Engineer: This site on bacterial methionine--tRNA ligase mixes charged side chains with hydrophobic ones and loop backbone, so a binder must compensate for the water it strips from polar groups. Ours is an antibody Fv, numbered sequentially along each chain.

Target: MKEEISINDFAKIDIRIGTILAAEHVPETDKLIKCTVDLGEEEPRTIVSGIAHLRDPEDLVGKQVPYIANLAPRTIKGIESNGMLLAVGDSDAFALLHPDNDVPSGTAGK

Starting Fv: VH: QVQLVQSGAEVKKPGASVKVSCKGSGYTFTKRFMHWVRQAPGQRLEWIGEIDPEKGEAKYNQKFKGRVTLTVDISASTAYMELSSLRSEDTAVYYCAREASSDALDIWGQGTLVTVSS VL: DVVMTQSPLSLPVTPGEPASISCRSSQSLFSTNLGRSLNWYLQKPGQSPQLLIYGVSSRASGVPDRFSGSGSGTDFTLKISRVEAEDVGVYYCMQDIDDPYTFGQGTKVEIK

Analyst: All structures and binding effects here are computed, and confirming them would take experiments.

Engineer: How does light-chain D98E compare with the parent sequence, our best so far?

Analyst: It probably matches it. Either acid in CDR-L3 forms a salt bridge with target Arg74, so extra reach seems to add little. Asp98 stays.

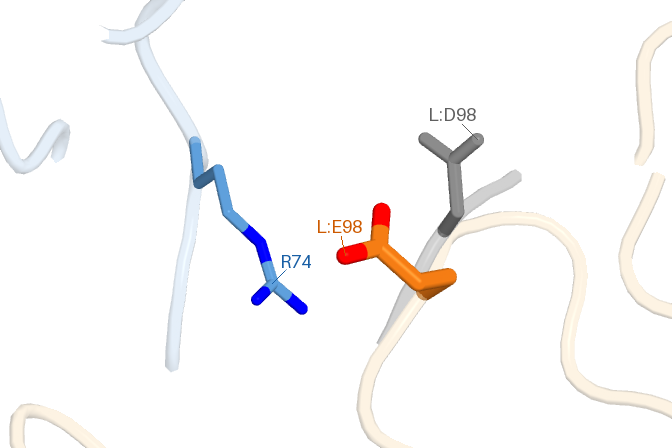
Light-chain D98E beside target Arg74, with the old side chain gray, the new one orange and the target blue. Each close-up shows one of several predicted models, with close polar atoms joined by dashes; a bond that most other predictions lack is treated as absent in the text.

Engineer: Would you expect heavy-chain R32L to destabilise the complex?

Analyst: No, stability likely stays the same. Leucine gives up the CDR-H1 salt bridge to target Glu28, suggesting that this pair contributes little. Arg32 stays.

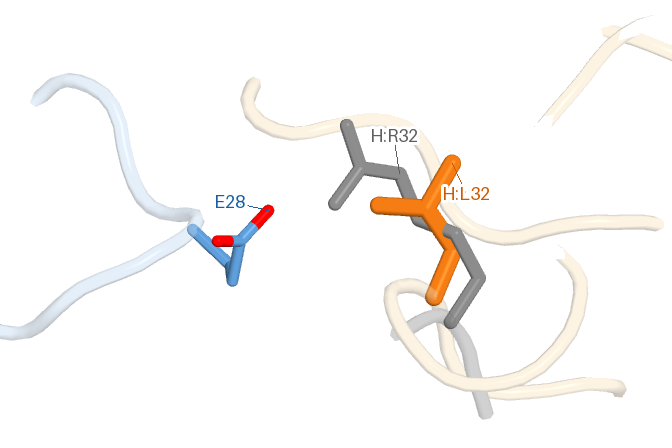
Heavy-chain R32L with target Glu28.

Engineer: Does light-chain N33Q strengthen, weaken or preserve binding?

Analyst: Strengthens it greatly, by this estimate. In CDR-L1, asparagine only rests against target Met84. Glutamine keeps that contact, adds target Ile76, hydrogen-bonds to Arg74 and pairs backbone to backbone with Gly50. Light-chain Leu34 and Arg36 also gain backbone hydrogen bonds to target Lys31, so one extra methylene may help seat the whole loop. This candidate becomes the parent sequence.

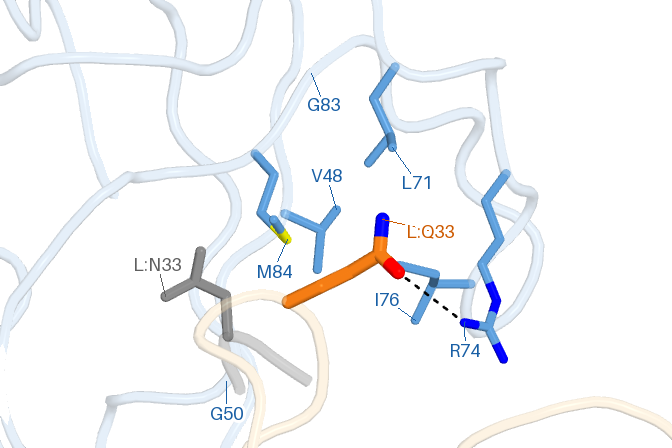
Light-chain N33Q among target Gly50, Arg74, Ile76 and Met84.

Engineer: Evaluate light-chain T32N against that parent sequence.

Analyst: It probably underperforms by a wide margin, so Thr32 stays. Both residues hydrogen-bond to the backbone of target Gly50 and Leu85 and lie against Leu85. However, light-chain Gln33 trades its bond to target Arg74 for one to the Gly83 backbone, and heavy-chain Lys59 ends up near the like-charged Arg74. The cost may be indirect.

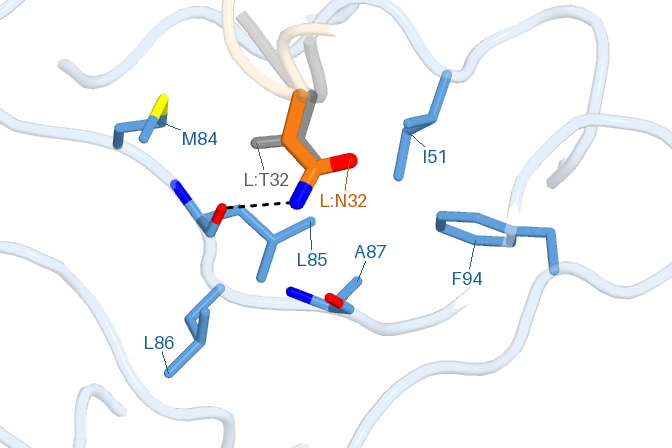
Light-chain T32N near target Met84 and Leu85.

Engineer: Would heavy-chain R32D destabilise the complex?

Analyst: Yes, that is likely, and it is not kept. The bridge to target Glu28 goes, along with heavy-chain contacts to target Thr29, Lys77 and Gly78. Since leucine loses that bridge harmlessly, the added negative charge may be shifting the pose.

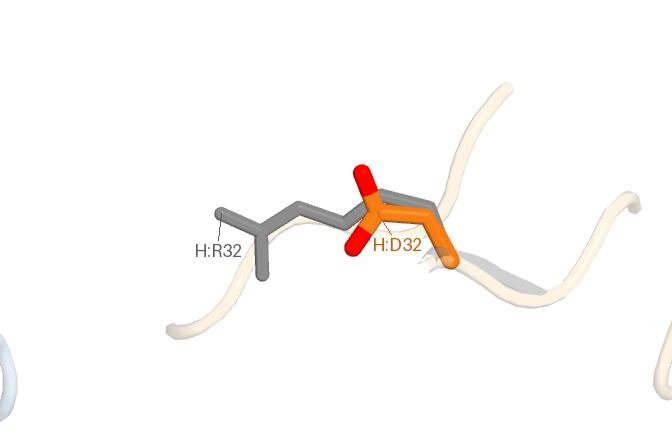
Heavy-chain R32D, with the old binder laid onto the new pose and no target residue close enough to draw.

Engineer: What is your estimate for heavy-chain S101N?

Analyst: Binding is predicted to be preserved. In CDR-H3, asparagine keeps the contact with target Thr29 and the backbone pairing with Asp30. It loses serine's other hydrogen bond to Asp30 but reaches Glu28, perhaps an even trade. Ser101 stays.

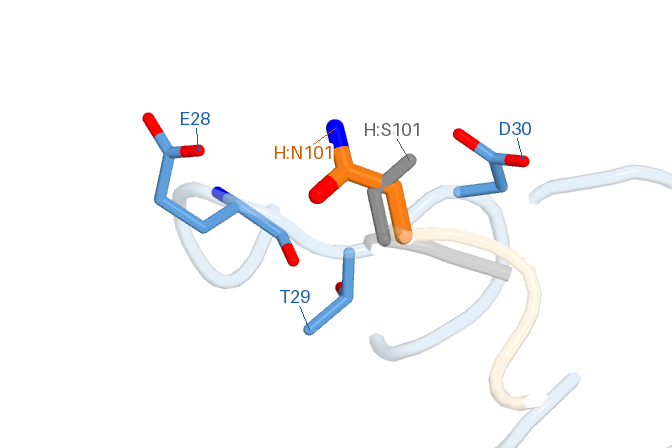
Heavy-chain S101N with target Glu28, Thr29 and Asp30.

Engineer: How does light-chain G35Y compare?

Analyst: It probably falls far below the parent sequence. Glycine only grazes target Lys31 and Gly50, and the tyrosine candidate cannot be placed reliably. The loop may need glycine's small size or backbone freedom, so Gly35 remains.

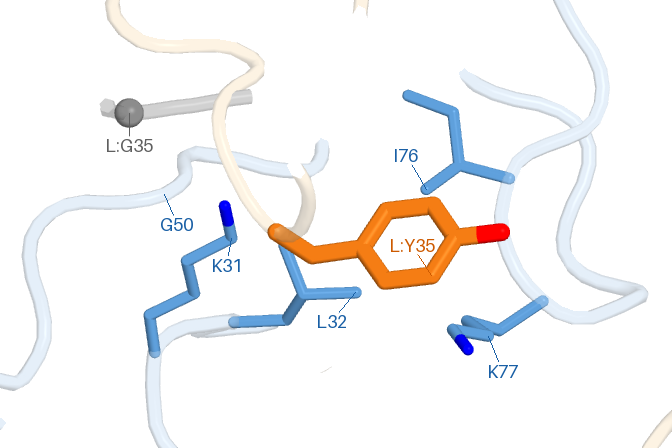
Light-chain G35Y laid onto the earlier pose, near target Lys31 and Gly50.

Engineer: Would you expect light-chain F30W to destabilise the complex?

Analyst: No, the complex is likely stabilised. Tryptophan keeps phenylalanine's contacts with target Asp90 and Phe94, reaches Leu54 and hydrogen-bonds to the Gly89 backbone. The larger ring and its NH donor plausibly suit this partly polar patch. The substitution is carried forward.

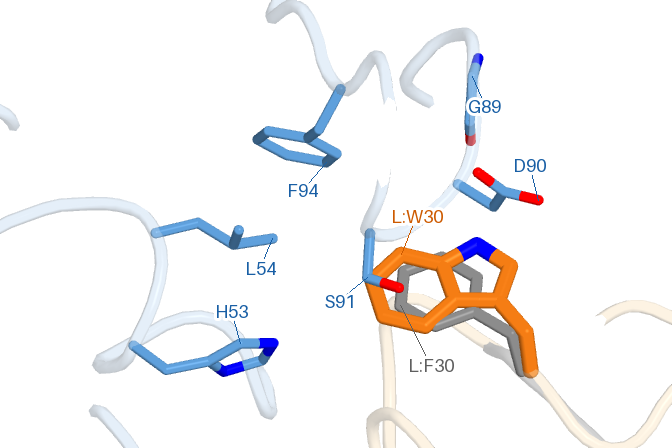
Light-chain F30W among target Leu54, Gly89, Asp90 and Phe94.

Engineer: On this parent sequence, what does heavy-chain R32L do to binding?

Analyst: Preserves it, by this estimate. Leucine merely brushes target Glu28, and the salt bridge again looks dispensable. Arg32 stays.

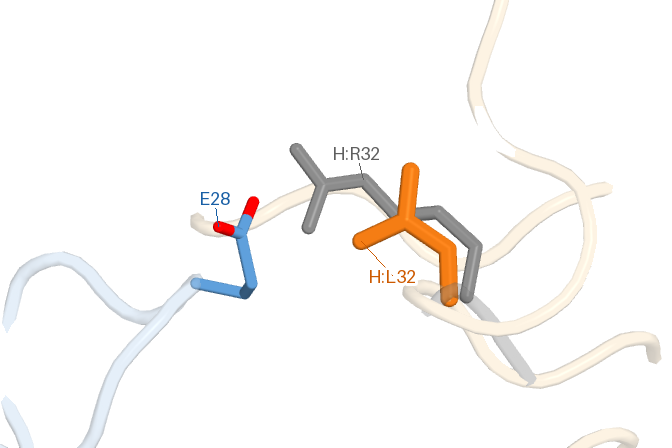
Heavy-chain R32L beside target Glu28.

Engineer: Evaluate light-chain Q33Y.

Analyst: It probably underperforms severely. Tyrosine leans on target Arg74 and Met84 but loses the Ile76 contact and the hydrogen bonds to Gly50 and Arg74. A rigid ring apparently cannot fit as the flexible amide does, so Gln33 remains.

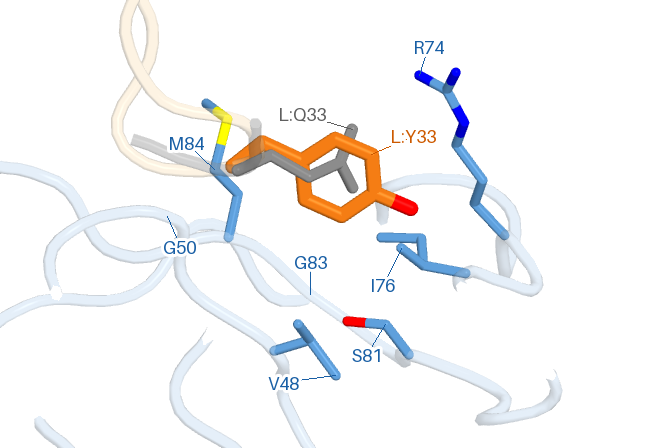
Light-chain Q33Y among target Gly50, Arg74, Ile76 and Met84.

Engineer: Would heavy-chain E99Y destabilise the complex?

Analyst: Yes, it likely would. Tyrosine touches target Lys77 but cannot replace this CDR-H3 glutamate's salt bridge. Heavy-chain Asp103 also loses its bridges to target Lys31 and Lys77, so the disturbance seems to spread. Glu99 stays.

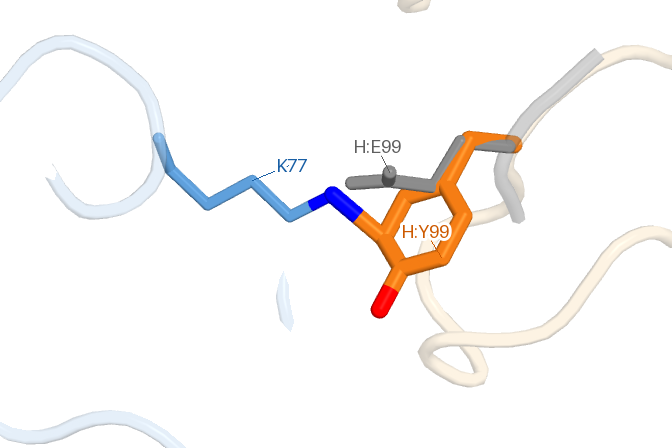
Heavy-chain E99Y with target Lys77.

Engineer: Does heavy-chain E99D strengthen, weaken or preserve binding?

Analyst: Preserves it, as modelled. The shorter acid still pairs with target Lys77, suggesting that charge matters more than length. The parent sequence is unchanged.

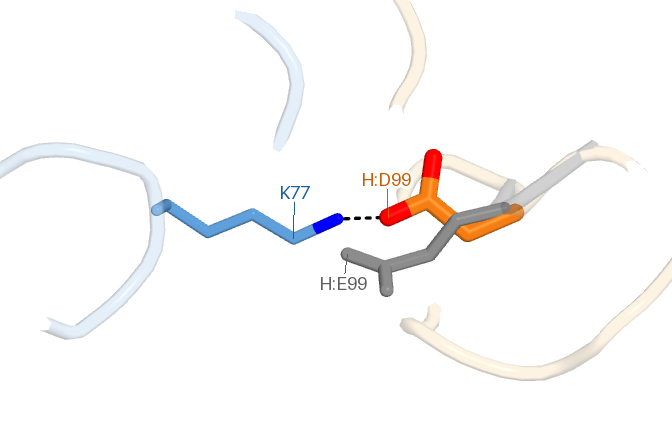
Heavy-chain E99D with target Lys77.

Engineer: How does heavy-chain S101Y compare?

Analyst: It probably underperforms and is not kept. Like asparagine, tyrosine gains target Glu28 and loses one hydrogen bond to Asp30. In addition, heavy-chain Arg32 loses its bridge to Glu28, and heavy-chain Ser102 its backbone bond to Asp30. The ring may crowd its neighbours.

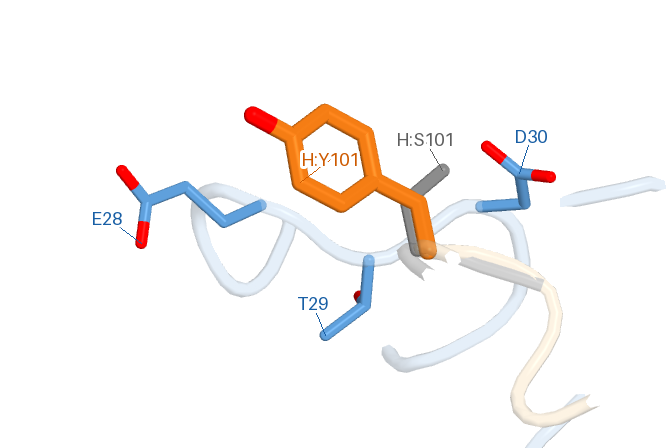
Heavy-chain S101Y with target Glu28, Thr29 and Asp30.

Engineer: Would heavy-chain S101K destabilise the complex?

Analyst: No, stability is likely unchanged. Lysine makes the same trade as tyrosine, while heavy-chain Ser102 and light-chain Trp30 lose their bonds to target Asp30 and Gly89 respectively. The contacts do not clearly explain why lysine is tolerated, though flexibility may help. Ser101 stays.

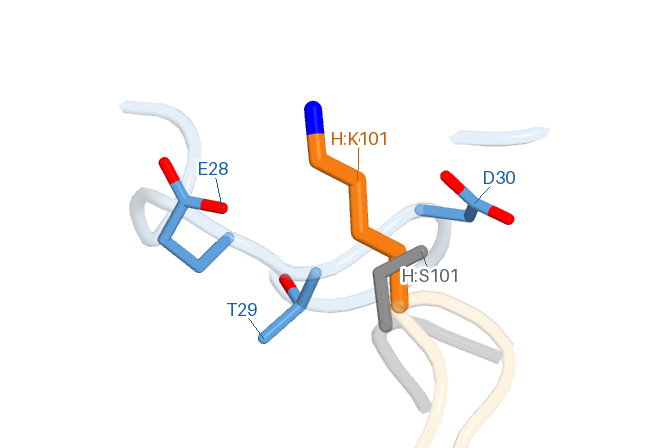
Heavy-chain S101K with target Glu28, Thr29 and Asp30.

Engineer: What is your estimate for heavy-chain D103L?

Analyst: Binding is predicted to strengthen. This CDR-H3 aspartate forms salt bridges with target Lys31 and Lys77, whereas leucine nestles against both and against target Leu32. Lysine has a long hydrocarbon stem, and covering it may pay better than stripping water from an acid. This candidate becomes the parent sequence.

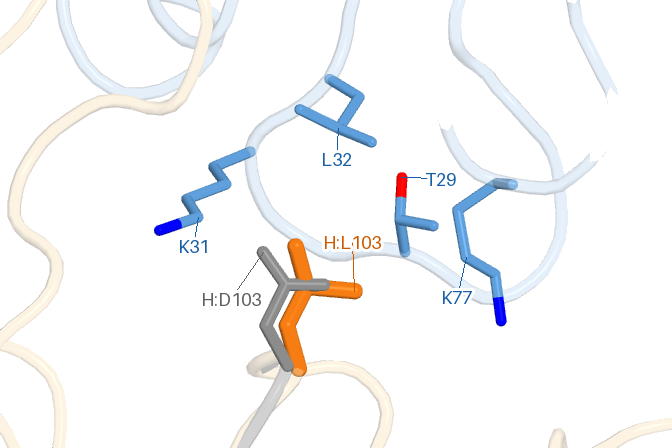
Heavy-chain D103L among target Lys31, Leu32 and Lys77.

Engineer: Evaluate light-chain T32I.

Analyst: It probably does far worse than the parent sequence. Isoleucine keeps the pairing with target Gly50 and still touches Leu85, but loses the hydrogen bond to Leu85's backbone. Heavy-chain Lys59 also loses its bond to target Thr75. Asparagine keeps the Leu85 bond yet fares badly too, so threonine's shape and hydroxyl may both matter. Thr32 stays.

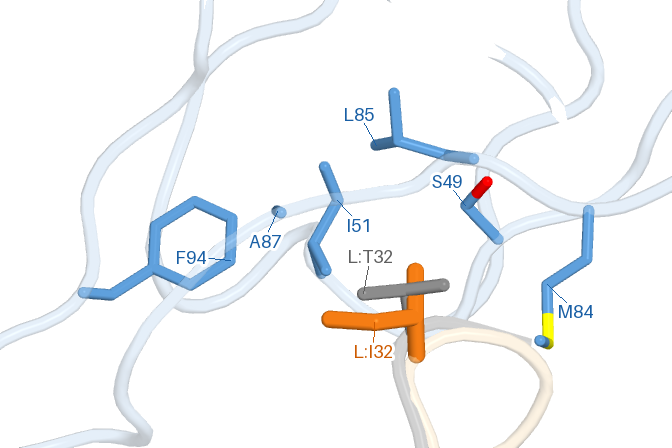
Light-chain T32I near target Met84 and Leu85.

Engineer: Would heavy-chain L103S destabilise the complex?

Analyst: Yes, it is likely destabilised. Serine loses target Leu32 and scarcely reaches Lys31 and Lys77, which supports a role for nonpolar bulk. Leu103 remains.

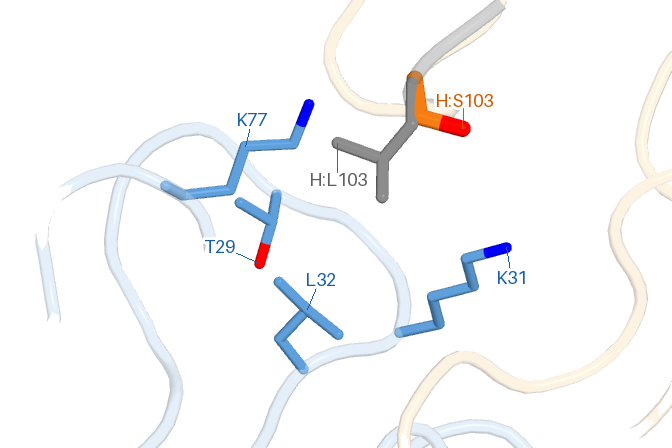
Heavy-chain L103S among target Lys31, Leu32 and Lys77.

Engineer: Which candidate is best overall?

Analyst: The one combining light-chain N33Q and F30W with heavy-chain D103L. Its interface is confidently modelled, and it is predicted to bind far better than the start.

Final Fv: VH: QVQLVQSGAEVKKPGASVKVSCKGSGYTFTKRFMHWVRQAPGQRLEWIGEIDPEKGEAKYNQKFKGRVTLTVDISASTAYMELSSLRSEDTAVYYCAREASSLALDIWGQGTLVTVSS VL: DVVMTQSPLSLPVTPGEPASISCRSSQSLWSTQLGRSLNWYLQKPGQSPQLLIYGVSSRASGVPDRFSGSGSGTDFTLKISRVEAEDVGVYYCMQDIDDPYTFGQGTKVEIK

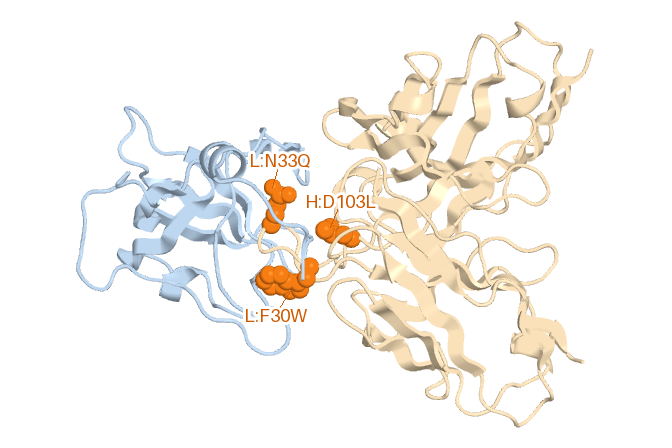
The final complex, with the target pale blue, the binder pale orange and side chains that differ from the start as orange spheres.

Engineer: What does this target want from a binder?

Analyst: The predictions favor a closely fitted CDR-L1. That means light-chain Trp30's large ring against target Asp90 and Phe94, light-chain Thr32's compact hydroxyl side chain at target Leu85, and light-chain Gln33's long amide reaching target Arg74. A CDR-L3 acid also pairs with Arg74, light-chain Asp99 in the final model.

On the heavy chain, they favor an acid at 99 for target Lys77 and leucine at 103 against target Lys31, Leu32 and Lys77. Heavy-chain positions 32 and 101 are more forgiving, although aspartate at 32 and tyrosine at 101 are disfavored, as are tyrosine at 99 and serine at 103. The largest predicted losses come from replacing light-chain Thr32 or putting tyrosine at light-chain 33 or 35.